The target is GAR1, a protein subunit of the H/ACA ribonucleoprotein complex, here from Methanohalophilus: MKRLGTVSSIDGQGKLVIRAAEGLTSGSLKDLPRIGSVVMDQKVKRIGKVSSVIGPVSSPYVVVKVAKSVSFSELKACVNQKLYVK
The starting antibody Fv, with each chain numbered sequentially from its first residue, heavy then light: VH: QVQLQESGPGLVKPSETLSLTCTVSGYSISSVFFWGWIRQPPGKGLEWIGSIQVGVGTYYNPSLKTRVTISVDTSKNQFSLKLSSVTAADTAVYYCARGGVESGGMFLLSLSAFGIWGQGTMVTVSS VL: QSALTQPPSASGSPGQSVTISCTGTSSDIGDYDDVSWYQQHPGKAPKLMIYEVSKRPSGVPDRFSGSKSGNTASLTVSGLQAEDEADYYCSSDYDTTILVFGGGTKLTVL

Folding the sequences together gives this model.
């Protein structure tokens, strides 16, 4: 599991906005997460999938479309937590 | 100014491979953006074929996936489409496009947002 | 078959507002959150008018606006002008990795 980053917020459509880990922001294309990558928490629970990447190349934010199985209370608990991709 | 231009044969025989190239000028194809192919049969709607993000991977329309290859030549700043085993149903205008949006030094990388398009090229599949 | 349904036509008089809908075919299909809208004049390539439901690319006038409610996205063209007569397509991702277009709407300016 590779660290994706820390959840910064929940957007108006219920997606997670993640401030990317520093290793992800080297400016290399191979450090960007693939759209559709499965996103997990520390317990390897599936949270959702990468839906977009936004911001400047040096400081990207990753947007995650949350799986329908994740409740709103679980979603709110993700804020300020580390998330991962496989 | 970023420009995309499709090139390739306008006529392809049934069962053969359709092959198109998109030449990108004014911007590096090795950027973070997506490079996509979209087609439009005469008088009909748009159909996404696939997209490539250089150094990251490819995405294909499931209905075409077994017949489609999208590739990149970074030295020529070009990306290409091959569609095998064509039939008359593959007759369409073929567009190349850049996926993602850039505004004010910020970018969005999304499969659904094609901000820059080529002019399109008509490909006819006929005996 | 398209997963996004648009009305085949819409019309309005100059200066009026027209709204074009784009609806997912089932609540069990993936969430259509990243909606884009394209304008296409005859013989021309599509032009991106709206992305991420409601955002306008640089150079697109603010009389074009987008919104979403439930499984339906809407493009509203206010202050309708003759050059707005065109075909309009919505698009969205399905299951994050598949791009789908709507069937298109022909907008006529009366």
């Amino acid at each position: 599991m590779k660290r994706l980053g820390t959840v910064s917020s929940i957007d108006g459509q219920g997606k997670l906005v993640i401030r990317a880990a520093e290793g992800l922001t080297s400016g290399s294309l191979k450090d960007l997460p693939r759209i559709g990558s499965v996103v997990m928490d520390q317990k390897v629970k599936r949270i959702g999938k990468v839906s977009s990447v936004i911001g400047p190349v040096s400081s990207p934010y990753v947007v995650v479309k949350v799986a329908k199985s994740v409740s709103f209370s679980e979603l709110k608990a993700c804020v300020n937590q580390k998330l991962y991709v496989k | 100014q970023v420009q995309l231009q499709e090139s390739g044969p306008g006529l392809v025989k049934p069962s053969e491979t359709l092959s198109l190239t998109c030449t990108v000028s004014g911007y590096s194809i090795s950027s973070v953006f997506f490079w996509g192919w979209i087609r439009q049969p005469p008088g009909k709607g748009l159909e996404w074929i696939g997209s490539i993000q250089v150094g990251v991977g490819t995405y294909y329309n499931p209905s075409l996936k077994t017949r489609v290859t999208i590739s990149v030549d970074t030295s020529k700043n070009q990306f290409s489409l091959k569609l095998s085993s064509v039939t008359a149903a593959d007759t369409a205008v073929y567009y190349c496009a850049r996926g993602g949006v850039e505004s004010g030094g910020m970018f969005l990388l999304s499969l659904s947002a094609f901000g820059i398009w080529g002019q399109g090229t008509m490909v006819t599949v006929s005996s | 078959q398209s997963a996004l349904t648009q009305p085949p036509s819409a019309s309005g008089s100059p200066g009026q507002s027209v709204t074009i809908s784009c609806t997912g075919t089932s609540s069990d299909i993936g969430d259509y959150d990243d909606v884009s809208w394209y304008q296409q004049h005859p013989g021309k390539a599509p032009k991106l008018m709206i992305y991420e439901v409601s955002k306008r690319p640089s150079g697109v006038p603010d009389r074009f606006s987008g919104s979403k409610s439930g499984n339906t996205a809407s493009l509203t063209v206010s202050g309708l002008q003759a050059e707005d007569e065109a075909d309009y397509y919505c698009s969205s991702d399905y299951d994050t990795t598949i791009l789908v277009f709507g069937g298109g709407t022909k907008l006529t300016v009366l």
Every structure and every binding effect described here was computed; none of it was measured in a laboratory.

The first candidate combined two replacements, V32→I in heavy CDR-H1 and T96→V in light CDR-L3. It was predicted to improve binding over the starting design and became the running best. Heavy V32 had packed against L29 and L32 of GAR1; I32 kept only the L32 contact. Light T96 had rested on the target's K49 and S51, while V96 packed on S51 and K65. The salt bridge between light D34 and the target's K15 was lost. A plausible reason for the gain is that the less polar V96 suited the carbon-rich parts of its neighbors, but the two replacements were never separated.

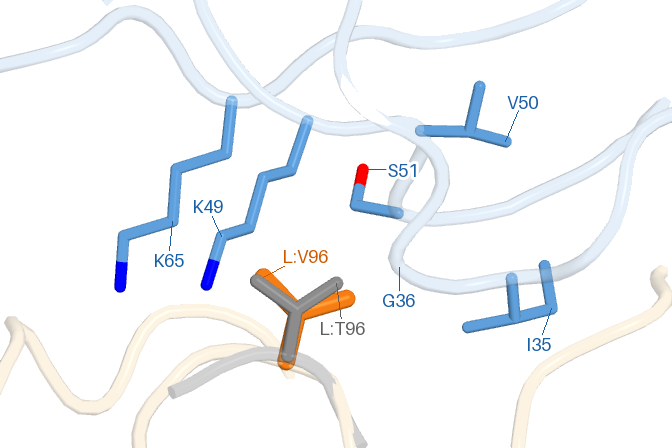
Light T96→V, with the old side chain in gray, the new one in orange and the target's I35, G36, K49, V50, S51 and K65 in blue. The close-ups each come from a single predicted structure, whose polar contacts are dashed; only those that persist from model to model count as bonds in the text.

The next candidate carried a single replacement in heavy CDR-H3, M106→V. The model saw essentially no change in binding, so the running best stayed as it was. M106 had packed on G55 and P56 in a loop of GAR1, and the shorter V106 kept only the G55 contact. The lost contact with P56 was probably worth little, since giving it up made no clear difference.

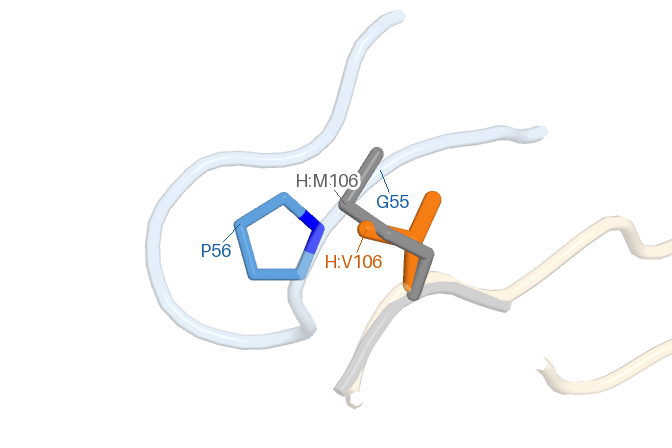
Heavy M106→V, with the target's G55 and P56.

M106→V then returned in company: M106→V + S110→T in heavy CDR-H3, plus I29→D in light CDR-L1. This candidate was more likely to bind, by the model, and became the running best. V106 again touched G55 without P56. Heavy T110, like S110 before it, made only slight contact around the target's S51 and S52. Light I29 had grazed K68, and D29 held no steady contact at all. Nearby, light D33 gave up packing on K15 and formed a salt bridge with K65. Because M106→V alone had been neutral, the gain probably needed S110→T, I29→D or the combination. An added negative charge facing a lysine-rich surface is a reasonable guess, though no direct contact by D29 confirms it.

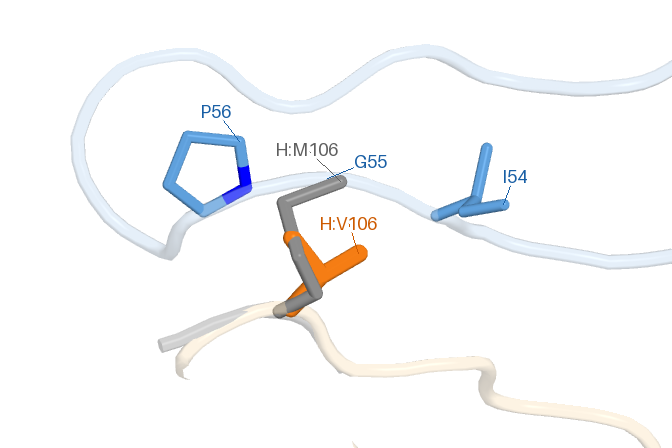
Heavy M106→V, shown with the target's I54, G55 and P56.

The following candidate paired L108→Y in heavy CDR-H3 with V96→D in light CDR-L3. The modelled interface deteriorated sharply, and the running best was kept. Heavy L108 had packed on I54 of GAR1; Y108 still did, and added S52. Light V96 had packed on K49, S51 and K65, whereas D96 kept S51 and exchanged the rest for a salt bridge with K65. On paper little was lost, so the contacts do not explain so large a drop. It may be that the new charge did not repay the lost apolar packing, but Y108 could equally be responsible.

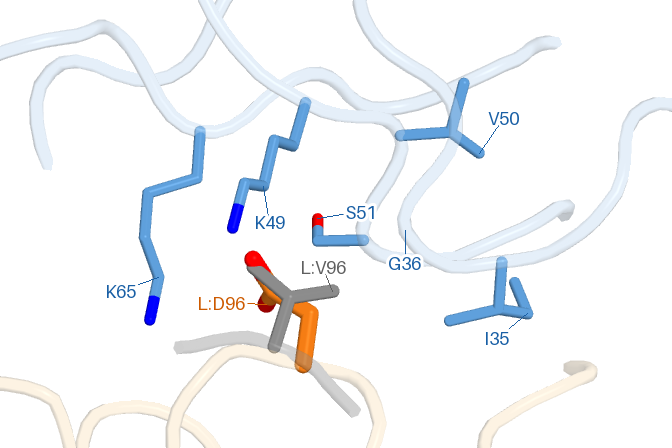
Light V96→D, with the target's I35, G36, K49, V50, S51 and K65.

Next came G55→S + Y59→N, both in heavy CDR-H2, with D31→V in light CDR-L1. Binding was predicted to be worse, and the running best did not change. Heavy Y59 had packed on R34 and I35 of the target, and its side chain had hydrogen-bonded to the backbone of I35; N59 only brushed R34. Light D31 had formed a salt bridge with K68, which V31 could not do, although the hydrogen bond from its own backbone to K65 survived. Light D33 also swapped its salt bridge with K65 for packing on K15. Heavy G55 had made only slight contact with K30, and S55 made none that lasted. The loss of an aromatic ring and of an acid facing lysine both fit the result, but their shares cannot be told apart.

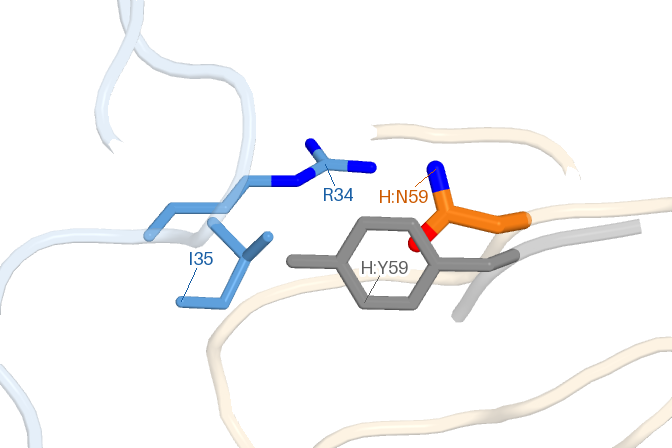
Heavy Y59→N, with the target's R34 and I35.

A single replacement followed in heavy CDR-H1, F34→A. It was predicted to strengthen binding, and the running best now carried A34. F34 had packed on the target's I35, and A34 touched nothing steadily. In exchange, the side chain of heavy Q53 hydrogen-bonded to the backbone of P33 and I35, and light D93 formed a salt bridge with K65. As nothing else was changed, the gain belongs to this replacement. The likely reason is size: a small side chain may have left its neighbors freer to settle against GAR1.

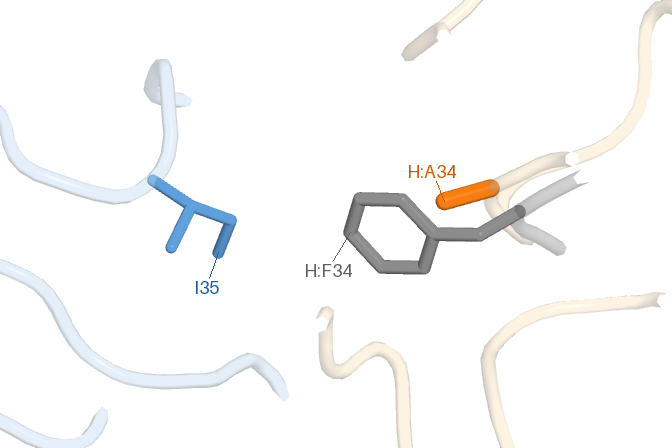
Heavy F34→A, with the target's I35.

The next candidate joined S30→I in heavy CDR-H1 to L108→Y + T110→S in heavy CDR-H3. It was less likely to bind, by the model, and was set aside. I30 packed on the target's L29, which S30 had only grazed, and Y108 packed on S52 and I54, where L108 had made light contact. S110 touched S51 and S52 much as T110 had. Elsewhere, heavy Q53 lost its hydrogen bond to the backbone of P33, and light D33 no longer packed on K65. Added apolar and aromatic surface evidently did not pay for itself here, perhaps because those polar and charged contacts were weakened.

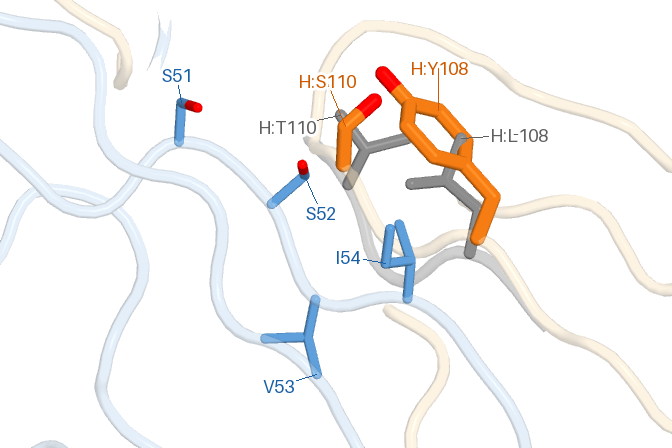
Heavy L108→Y and T110→S, with the target's S51, S52, V53 and I54.

S30→I appeared again, now with Q53→R in heavy CDR-H2. The modelled interface was worse than the running best, which stayed in place. This time I30 did no more than graze L29. The side chain of Q53 had hydrogen-bonded to the backbone of P33 and I35; that of R53 reached the backbone of L29 and P33 instead. Heavy V54 stopped packing on L29, and light D33 on K65. Arginine can hydrogen-bond well, but a further positive charge close to K30 and R34 of a basic target is a probable cost.

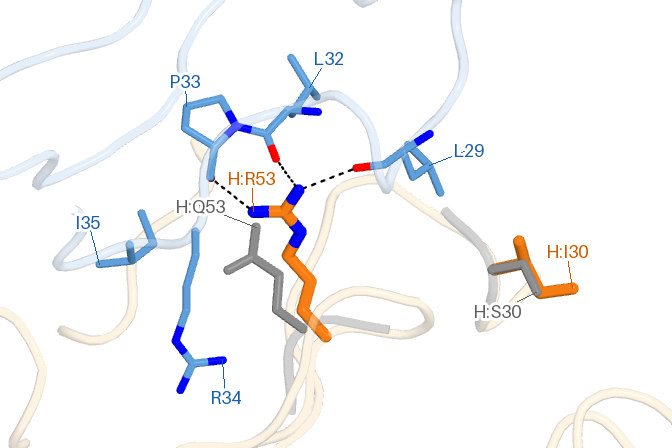
Heavy Q53→R and S30→I, with the target's L29, L32, P33, R34 and I35.

Another candidate placed S31→P in heavy CDR-H1 alongside V53→N in light CDR-L2. Its binding was predicted to improve, making it the running best. Heavy P31 packed on L29 of GAR1, which S31 had barely met. Light V53 had faced no steady partner, and N53 hydrogen-bonded to Q13. Light D31 regained a salt bridge with K68, light D33 formed one with K15, and heavy L108 packed on I54. Against that, heavy I32 lost L32, heavy V54 lost L29 and heavy F107 lost I54. Both new side chains plausibly matched their partners, apolar to apolar and polar to polar, though neither was tested alone.

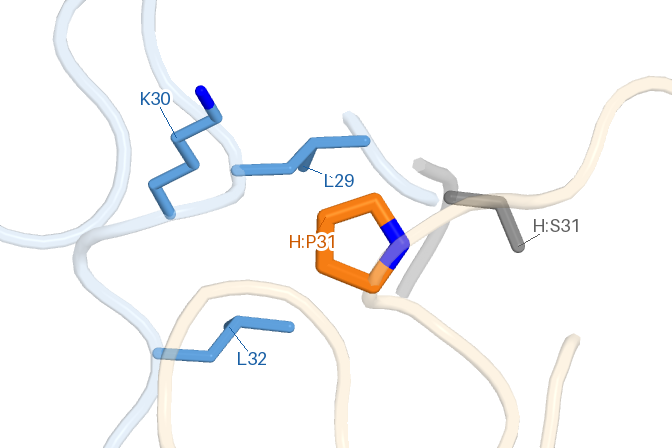
Heavy S31→P, with the target's L29, K30 and L32.

Then Y59→F in heavy CDR-H2 was combined with L109→I in heavy CDR-H3. This was predicted to impair binding, so the running best was retained. F59 still packed on the target's R34 and I35 but, without the hydroxyl, lost the hydrogen bond to the backbone of I35. I109 kept its backbone pairing with V53 and its packing there, yet no longer packed on I35. Heavy L108 also let go of I54. The missing hydroxyl is a credible cause, with the change at 109 possibly contributing.

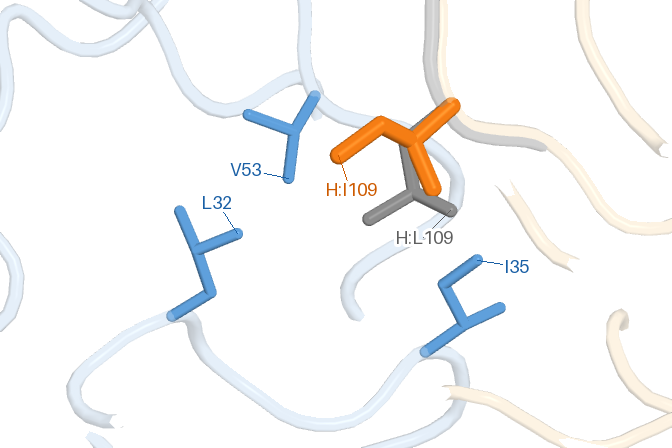
Heavy L109→I, with the target's L32, I35 and V53.

The next pair was Q53→D in heavy CDR-H2 and Y32→I in light CDR-L1. Predicted binding fell heavily, and the running best stood. D53 lost the hydrogen bonds that Q53 had made to the backbone of P33 and I35, and light I32 lost the faint touch of Y32 on K65. The whole modelled arrangement shifted, taking with it heavy L108's packing on I54 and light D31's salt bridge with K68. Aspartate's shorter side chain may explain the lost hydrogen bonds, although Y32→I could have added to the damage.

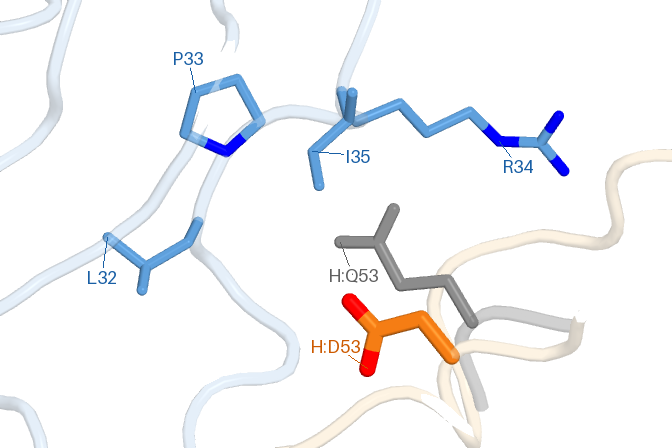
Heavy Q53→D, with the target's L32, P33, R34 and I35.

P31→R in heavy CDR-H1 was next, together with T110→G in heavy CDR-H3. The model expected weaker binding, and the running best was unchanged. Where P31 had packed on the target's L29, R31 scarcely met it. G110 kept slight contact with S51 and S52 but lost its touch on I35. Heavy F107 gained packing on I54, while light D31 lost its salt bridge with K68. A charged side chain is a poor match for apolar L29, which probably counted against R31.

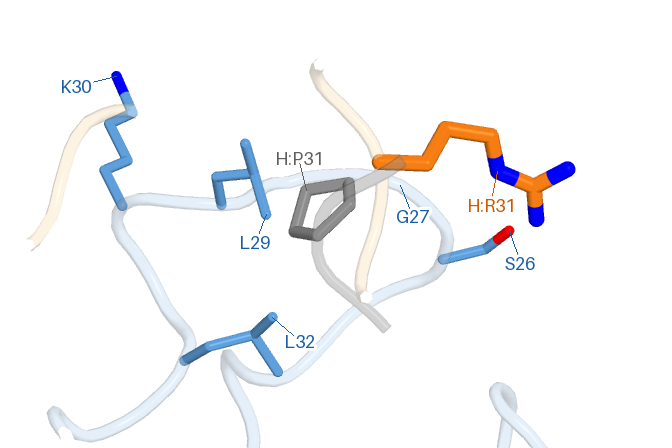
Heavy P31→R, with the target's S26, G27, L29, K30 and L32.

Another candidate brought together Q53→R and L108→Y in the heavy chain with D33→N in light CDR-L1. It was predicted to bind much worse, leaving the running best in place. R53 hydrogen-bonded to the backbone of L29, L32 and P33, and Y108 packed on S52 and I54. Light D33 had formed a salt bridge with K15; N33 kept a hydrogen bond to K15 and the packing on K65, but not the charge. The loss of a negative charge and the arrival of a positive one both plausibly hurt against this basic surface, and the blame cannot be divided further.

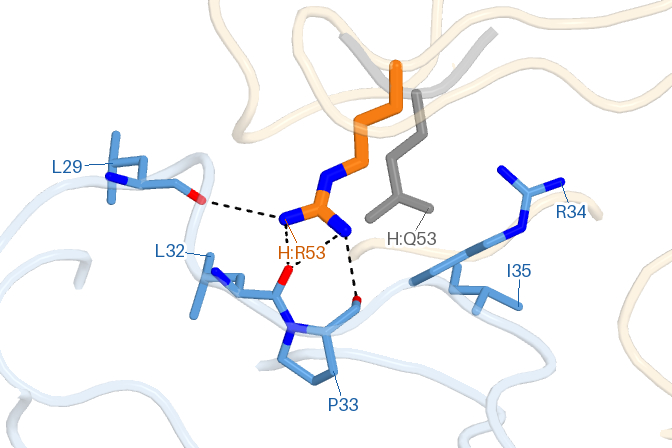
Heavy Q53→R, with the target's L29, L32, P33, R34 and I35.

The light chain then received Y32→L in CDR-L1 and D95→N in CDR-L3. Predicted binding was about level with the running best, which was not replaced. L32 lost the slight contact with K65, and N95 only grazed K49, where D95 had formed a salt bridge. Light D31 also lost K68. However, light D29 now formed salt bridges with R46 and K49, which may have made up for the charge pairing lost elsewhere.

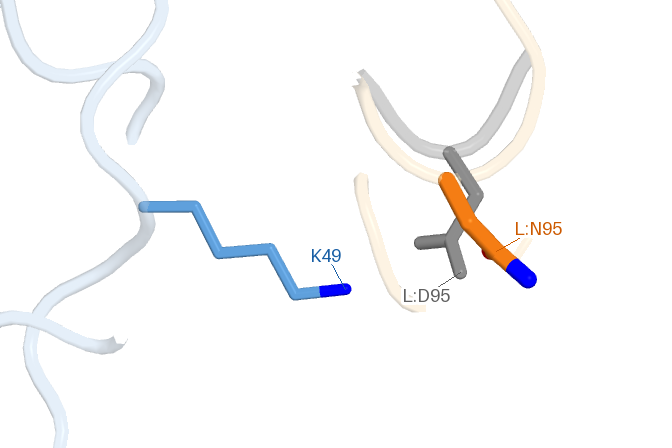
Light D95→N, with the target's K49.

A lone replacement, S27→T in light CDR-L1, came next. The model found no meaningful difference, so the running best remained. S27 had only skimmed the target's K68, and T27 did the same. So similar a side chain at the margin of the interface would be expected to matter little.

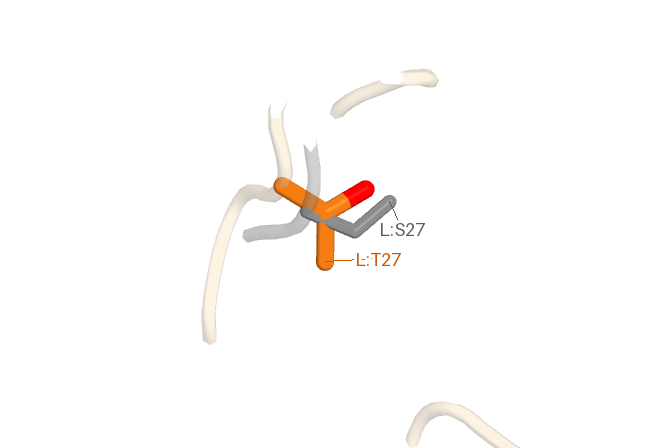
Light S27→T, where no target residue is close enough to be drawn.

I32→T in heavy CDR-H1 was then joined to T58→A in heavy CDR-H2. Binding was predicted to hold steady, and the running best was kept. I32 had packed on L29 and V57 of GAR1, and T32 retained only L29. At position 58 the hydrogen bond to R34 comes from the antibody's own backbone, so it persisted in A58, which probably explains why that change was tolerated.

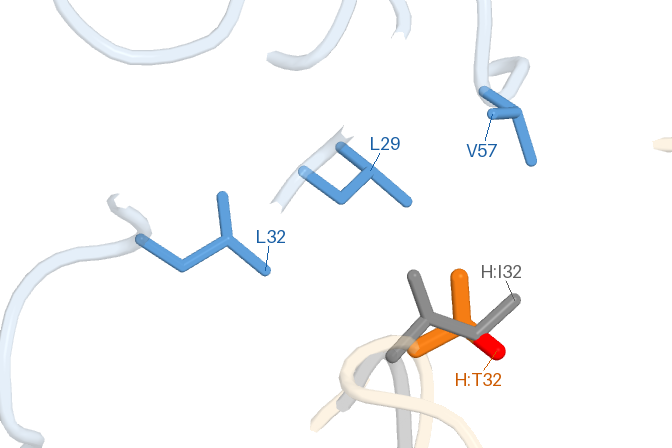
Heavy I32→T, with the target's L29, L32 and V57.

The next candidate held Y59→R in heavy CDR-H2 and D95→S + V96→S in light CDR-L3. Binding was predicted to be far worse, and the running best was not displaced. Y59 had packed on R34 and I35 and hydrogen-bonded to the backbone of I35, D95 had paired with K49, and V96 had packed on K49, S51 and K65. With the replacements, the model could not settle on a trustworthy arrangement, so no new contacts can be described. Placing arginine near R34 while removing an acid facing K49 is a likely part of the problem.

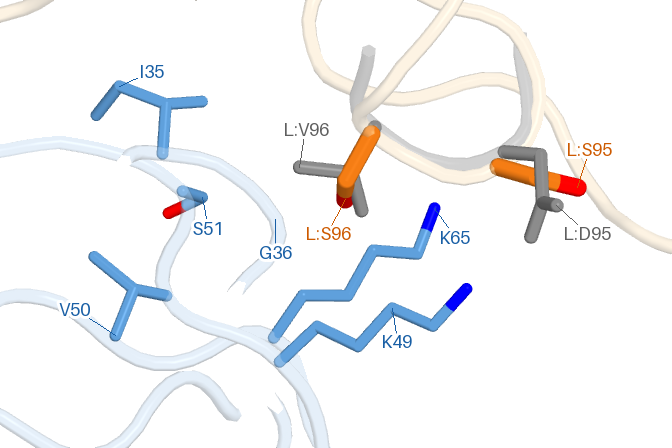
Light V96→S and D95→S, with the target's I35, G36, K49, V50, S51 and K65.

That was the last candidate. The overall best was the one that introduced heavy P31 and light N53, on top of heavy I32, A34, V106 and T110 and light D29 and V96. It was predicted to bind far better than the starting design: VH: QVQLQESGPGLVKPSETLSLTCTVSGYSISPIFAWGWIRQPPGKGLEWIGSIQVGVGTYYNPSLKTRVTISVDTSKNQFSLKLSSVTAADTAVYYCARGGVESGGVFLLTLSAFGIWGQGTMVTVSS VL: QSALTQPPSASGSPGQSVTISCTGTSSDDGDYDDVSWYQQHPGKAPKLMIYENSKRPSGVPDRFSGSKSGNTASLTVSGLQAEDEADYYCSSDYDVTILVFGGGTKLTVL

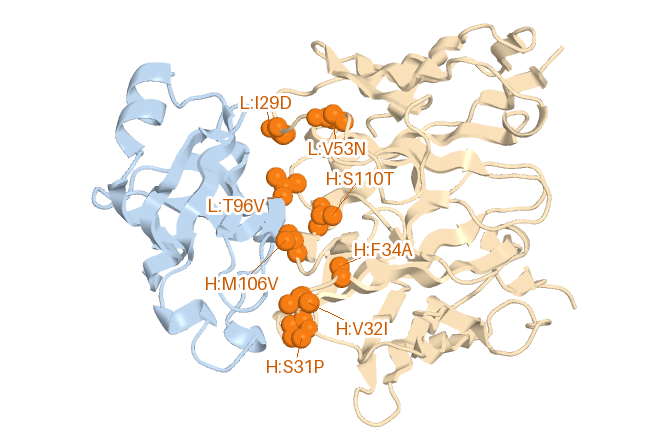
The whole final complex, with the target in pale blue, the binder in pale orange and the side chains that differ from the start as orange spheres.

The predictions favor a binder that meets GAR1 with two different faces. The light chain should be acidic, because it looks onto K15, K49, K65 and K68. D31, D33, D34 and D95 supply that charge, and D29 may serve as a reserve. Losing D31 or D33 accompanied weaker predictions, always alongside other changes, while D95→N was tolerated when D29 took up K49. Between these charges, light position 96 seems to want a small apolar side chain: valine did well, and aspartate and serine appeared only in candidates that fell badly.

The heavy chain should offer apolar and aromatic surface with well-placed hydrogen bonds. Y59 appears to need both its ring and its hydroxyl, since asparagine, phenylalanine and arginine all came with losses. Q53 is best left neutral and able to hydrogen-bond to the backbone of P33 and I35; arginine and aspartate both accompanied declines. Proline at 31 suits L29 better than arginine seems to, and position 32 tolerates some variety. In CDR-H3, F107 and L109 pair with the backbone of G55 and V53, and leucine at 108 looks safer than tyrosine, which never appeared in a successful candidate. The clearest single lesson is at position 34, where alanine was better than phenylalanine on its own. What to avoid, then, is added positive charge, bulk at position 34, and the assumption that more contact means better binding.